Designing a minibinder for an Enterococcus MerR-type protein

The surface this binder covers is largely hydrophobic, formed by several helices and the face of a β-sheet, with charged and polar side chains scattered across it. It belongs to an HTH MerR-type domain-containing protein from Enterococcus, and the binder lays two helices against it. Nothing here has been made or assayed, so structures and binding effects alike are computed.

Target sequence: MKNDTVKQLLESDDLLVGISELSKVTGVSPRQIRYWEQKGYIESTGEKNGNRKFKLPMVIKVEIIKHFLDEGYTLTAAVEKAQKRQKNIHQAKLLLRGIVKEIQQIDDQYTVIHLDDFSNKDGFYLIRDNKTNQTTYQIIEEKTEITIDLIGKWFEISEK

Starting binder, 64 residues: DSSLIIAILRPISKFVKPVLKAEEKLEKSGNSPEKMIEFFEDLIIEFAKLVKEIEKALEEEEKQ

This is the structural model for those sequences.
Amino acid sequence: MKNDTVKQLLESDDLLVGISELSKVTGVSPRQIRYWEQKGYIESTGEKNGNRKFKLPMVIKVEIIKHFLDEGYTLTAAVEKAQKRQKNIHQAKLLLRGIVKEIQQIDDQYTVIHLDDFSNKDGFYLIRDNKTNQTTYQIIEEKTEITIDLIGKWFEISEK
Amino acid sequence: DSSLIIAILRPISKFVKPVLKAEEKLEKSGNSPEKMIEFFEDLIIEFAKLVKEIEKALEEEEKQ
């Protein structure tokens, strides 16, 4: 239920972000953000002399530009790399929203993701051990209480 | 509210770097089938983390 609300928010164009919020989150100064917009590297909505707002795809693009600048690329190269990556990340987000049904985290050690229904009674799950980065897949009856002990047994079996 | 927007944006900002790293790992492999599976798994996990962190931020805002 709450996962559906978050997934809808991530798809929505209703999340509008001001320069102050964008700067605080990305660490890119307001002066740099305005300069990048002036150069056409990022786009805002609304009037140019009003309160500039940025939609979520542009927030992601700013973060990607920052990432490549931090790796030592020139601004022009970072923008080019960001343009390609931003499209890929946006498309991946849309695809994953359609596939991922439910997410549980158990004691910060395991992430359990319900990917799809296998049958009327059974679900298909991906389980990640967050400490080892090992992954296993399970088909289990829905509403099964997934415990640390049960997951531990699954990982022991999957190693074989 | 600026506080809520920032709380939602932080997980989104943090989601970007792991995805870029996963893409780089796949490219270095020459897009081998095994690394494509790992890439998809990494994406699912990072998306799951993003969703849970935003969900938590929305819950904390409702308490205020």

Every substitution is in the binder. Each candidate is built from, and compared with, the working design, meaning the best one so far.

What does S13V/E41T do to the starting design?

Prediction: The pair is computed to be favorable and becomes the working design. In the first helix, V13 gives up serine's hydrogen bond to target E63 but still rests against it and reaches target V25. In the second, T41 keeps a hydrogen bond to target Y137 and adds contact with target L126. Better nonpolar packing is a plausible cause, though neither substitution can be credited alone.

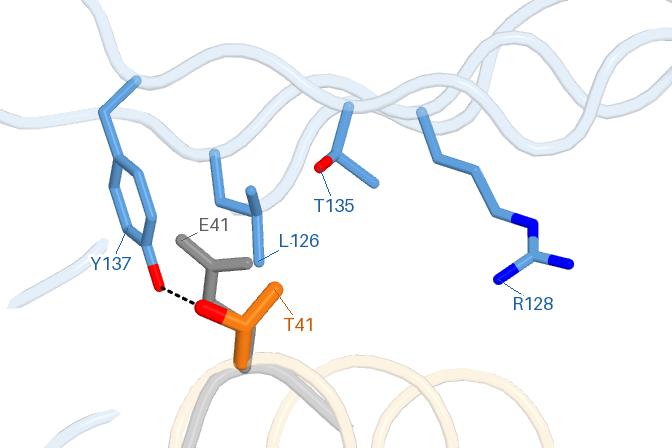
E41T beside target L126, R128, T135 and Y137, with the old side chain gray, the new one orange and target residues blue. Each close-up shows one of several predicted models, with close polar atoms joined by dashes; the description keeps to bonds found in a majority of the models.

How does L43F fare in the second helix?

Prediction: Binding is expected to stay about the same, so L43 remains. Leucine only grazes target A92 and L96, while phenylalanine settles against both and against I89. Binder F47 meanwhile loses target V100, which may offset the added contact.

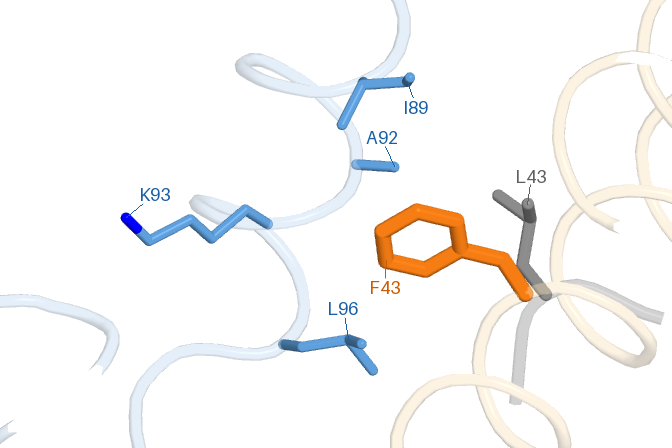
L43F with target I89, A92, K93 and L96.

What follows from V13Y/I45L?

Prediction: This candidate is predicted to diminish binding greatly and is dropped. Y13 adds target T26 to valine's partners, and L45 touches target L126 as well as R128. However, binder I12 and V16 lose target I60 and I64, respectively. The bulky tyrosine may push the first helix off these hydrophobic residues, although I45L could also contribute.

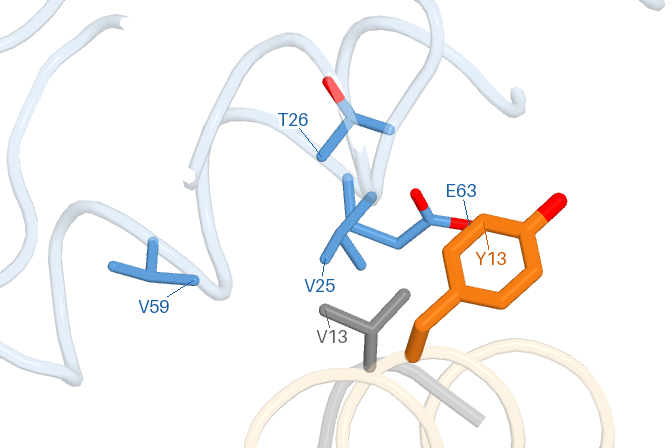
V13Y with target V25, T26, V59 and E63.

Does V51I make a difference?

Prediction: The computed effect is negligible, and V51 stays. Isoleucine meets the same target residues as valine, N3, V6 and I103, so its extra carbon seems to fit without finding anything new.

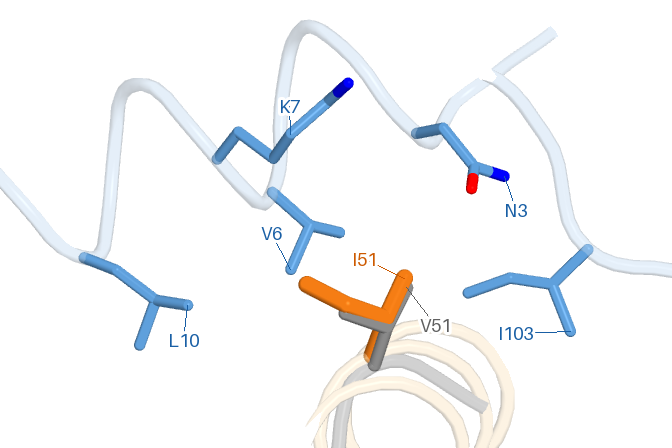
V51I with target N3, V6, K7, L10 and I103.

What happens with L43N/F47R?

Prediction: The combination is computed to be strongly unfavorable and is discarded. Binder F47 lies among target K7, L10, L96, R97 and V100, whereas arginine merely brushes K93 and L96. N43, like the leucine before it, makes little contact. Losing the ring's packing and bringing a positive charge near basic residues probably both cost something, though F47R is not tried alone.

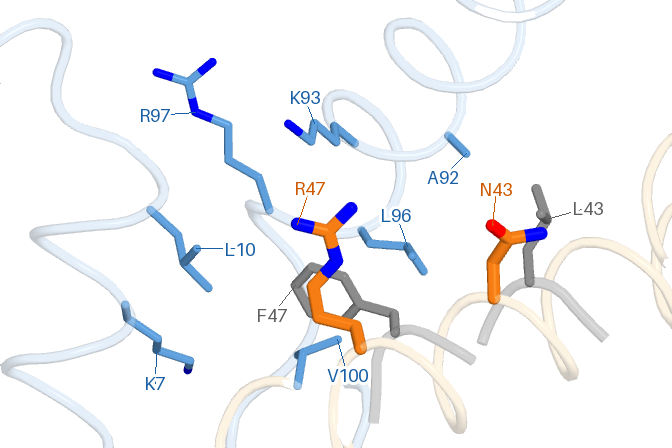
L43N/F47R with target K7, L10, A92, K93, L96, R97 and V100.

How does the first helix respond to E23F?

Prediction: E23F is predicted to boost binding and joins the working design. Glutamate's salt bridge to target R85 gives way to a ring lying against R85 and N88. Arginine offers a flat face and a hydrocarbon stem as well as a charge, and covering these may be worth more than the ion pair. Binder E27 still supplies a salt bridge to R85.

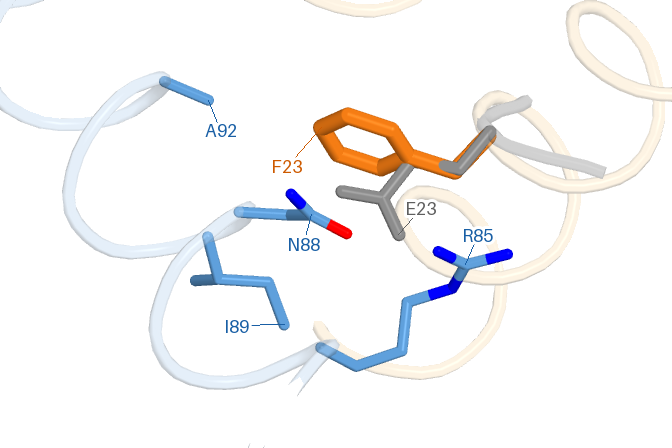
E23F with target R85, N88, I89 and A92.

What does A48L/K52I do against the target's sheet?

Prediction: No appreciable change in binding is predicted, and neither substitution is kept. Binder A48 touches target I103 and I113, but the larger leucine retains only I103. I52 lacks the lysine's contacts with target I103 and Q105. Binder T41 loses its hydrogen bond to target Y137, while binder I37 comes to rest on that ring. The helix seems to trade contacts without net gain.

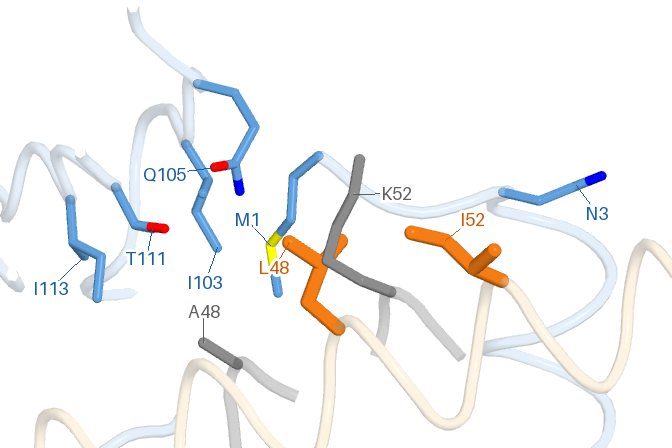
A48L/K52I with target M1, N3, I103, Q105, T111 and I113.

Does I5L matter, near the binder's N-terminus?

Prediction: It is computed to be essentially neutral, so I5 stays. Leucine keeps isoleucine's contact with target E21 and adds V17, apparently too small a change to register at this end of the interface.

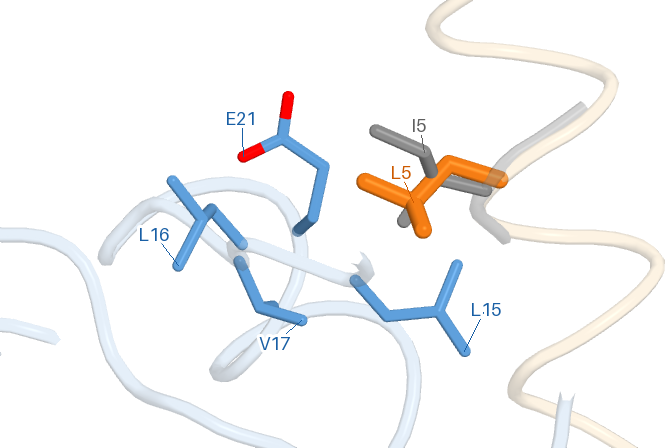
I5L with target L15, L16, V17 and E21.

What comes of F23K/E24Q?

Prediction: A steep drop in binding is predicted, and the candidate is rejected. K23 hardly reaches target N88 and gives up the ring's contact with R85, while the salt bridge from binder E27 to target R85 disappears. Q24 removes a like-charge pairing with target E71 but finds no lasting partner. Repulsion between the new lysine and R85, together with lost packing, is a likely explanation.

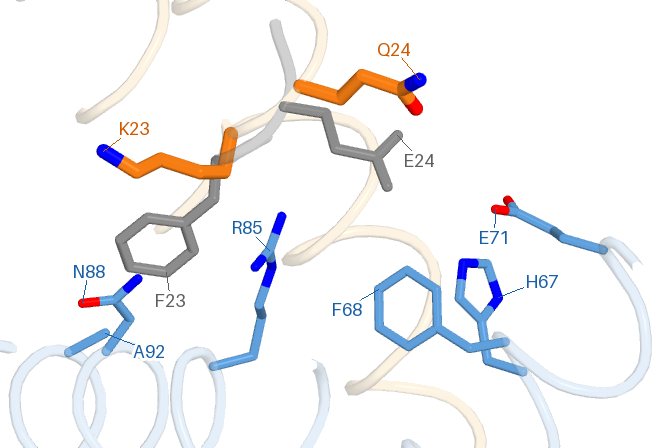
F23K/E24Q with target H67, F68, E71, R85, N88 and A92.

How does L43D/K49V turn out?

Prediction: It is computed to be highly unfavorable and is not kept. Binder L43 sits lightly by target A92 and L96, and binder K49 lies near the like-charged target R128. The new complex cannot be modelled reliably, so its contacts are unknown. An aspartate beside a hydrophobic patch may be costly, but that is an inference from chemistry alone.

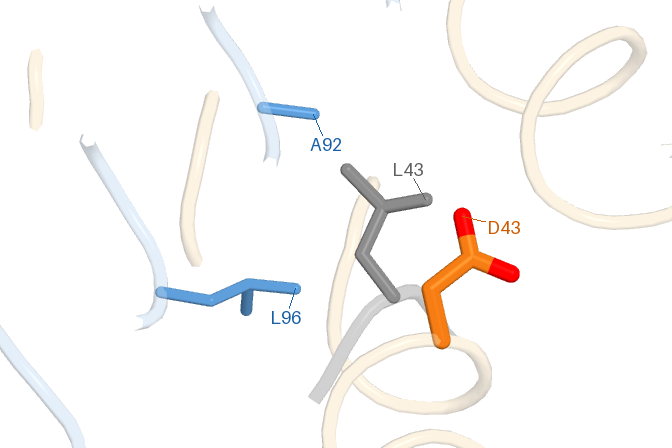
L43D with target A92 and L96.

What is the effect of L9M in the first helix?

Prediction: Modelled binding hardly moves, and L9 is retained. Methionine keeps target V17 and V25 and extends to L15, L56 and V59. The wider reach brings no evident benefit, perhaps because a flexible side chain pays more to be held still.

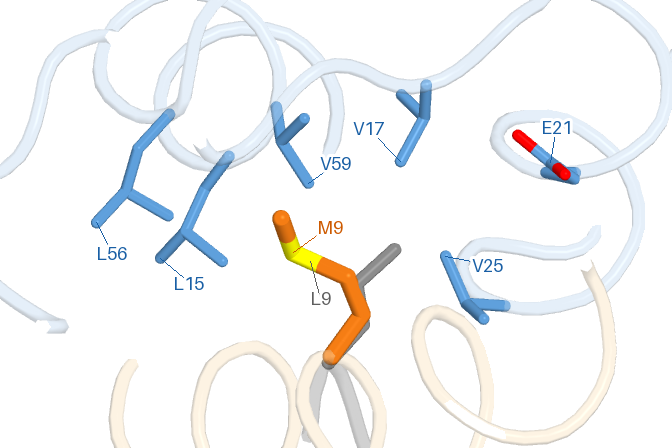
L9M with target L15, V17, E21, V25, L56 and V59.

Where does V16K/L20Q lead?

Prediction: These substitutions are predicted to diminish binding severely and are set aside. Binder V16 rests on target E63, and binder L20 on target I64, H67 and R85. No dependable bound arrangement emerges for the candidate. Lysine might seem a natural partner for E63, but both replacements put polar groups into the middle of a largely nonpolar face, which probably disrupts it.

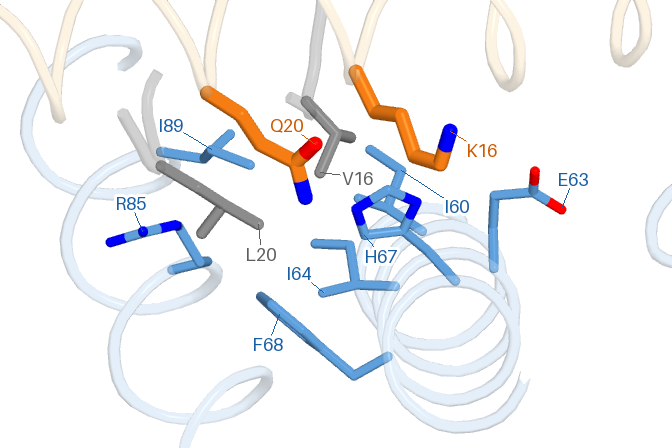
V16K/L20Q with target I60, E63, I64, H67, F68, R85 and I89.

What about I5V/F40N?

Prediction: The pair is computed to be neither favorable nor unfavorable, leaving the working design as it is. V5 holds target E21 and adds L15, while N40 loses the phenylalanine's contact with target L95. That contact appears dispensable, unless small gains elsewhere compensate.

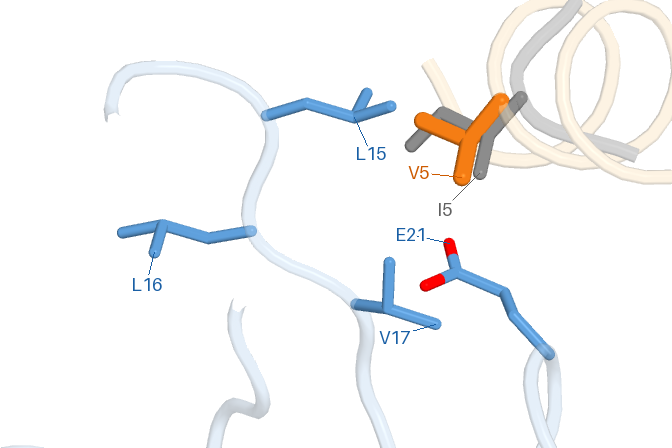
I5V with target L15, L16, V17 and E21.

How does L20F/E55Q compare?

Prediction: This one is computed to be unfavorable and is not adopted. F20 keeps leucine's partners and adds target F68, but binder F23 loses target R85. Near the end of the second helix, Q55 exchanges glutamate's hydrogen bonds with target N3 for one to the backbone of target M1. Either disturbance could account for the decline.

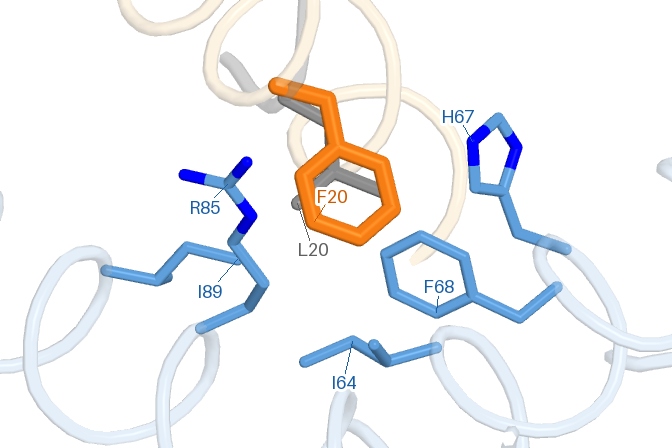
L20F with target I64, H67, F68, R85 and I89.

What results from L9F/L20R?

Prediction: Together they are predicted to diminish binding, so both leucines stay. F9 reaches the same target residues that methionine does. R20 forms a hydrogen bond to target H67 but loses I64 and places a positive charge by R85, which binder F23 no longer covers. The arginine is the likelier cause, though the two effects cannot be separated.

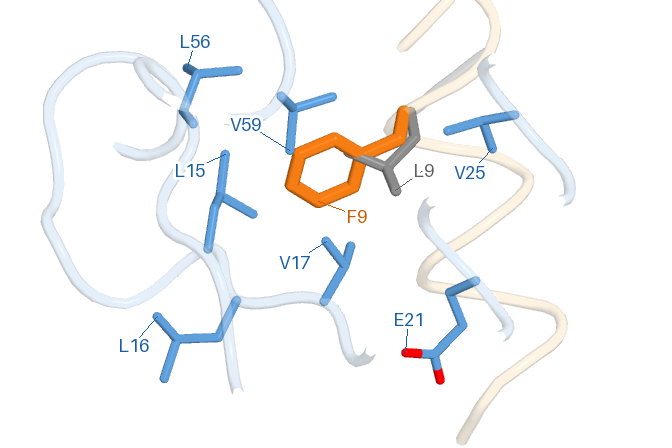
L9F with target L15, L16, V17, E21, V25, L56 and V59.

What does L20F/E27P do?

Prediction: The outcome is computed to be unfavorable, and the working design stands. F20 adds target F68 and I89, yet binder F23 again loses target R85. Proline removes the salt bridge from binder E27 to R85 and may distort the helix. Since F23 slips off R85 with both phenylalanine and arginine at position 20, a larger neighbor may crowd it.

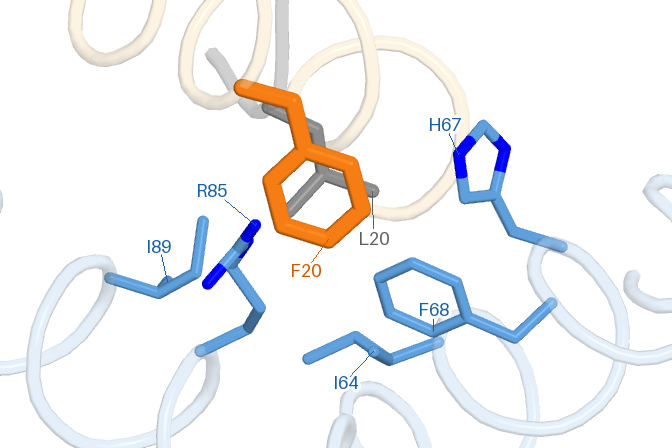
L20F with target I64, H67, F68, R85 and I89.

The best design overall carries S13V/E23F/E41T. It is predicted to bind better than the starting design, and its interface is modelled with confidence.

Final binder: DSSLIIAILRPIVKFVKPVLKAFEKLEKSGNSPEKMIEFFTDLIIEFAKLVKEIEKALEEEEKQ

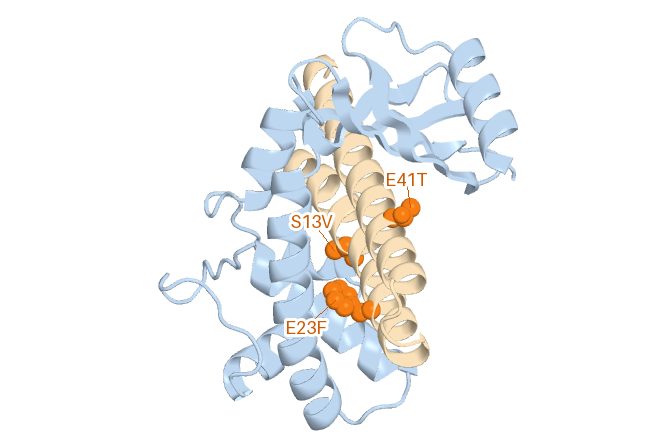
The whole final complex, with the target pale blue, the binder pale orange and side chains that differ from the start as orange spheres.

What, then, does this target want from a binder? Along the first helix, the predictions favor compact hydrophobic side chains: valine at binder positions 13 and 16 by target E63, and leucine at 20 against target I64, H67 and R85. The clearest single gain is phenylalanine at binder position 23, covering target R85 and N88, with binder E27 nearby to pair with the arginine.

Along the second helix, they favor keeping binder F47 against target K7, L96 and V100, a nonpolar residue at 43, and threonine at 41, which touches target L126 and hydrogen-bonds to Y137. Binder I44, A48 and V51 complete the hydrophobic contact with the sheet, and binder E55 hydrogen-bonds to target N3. Binder positions 5, 9 and 51 accept similar hydrophobic replacements with little predicted effect.

The predictions argue against polar or charged residues at binder positions 16, 20, 43 and 47, lysine at 23, proline at 27, and large rings at 13 or 20, though each of these warnings comes from paired substitutions. Touching more of the target is not enough, and an added contact seems least useful when it unsettles its neighbors.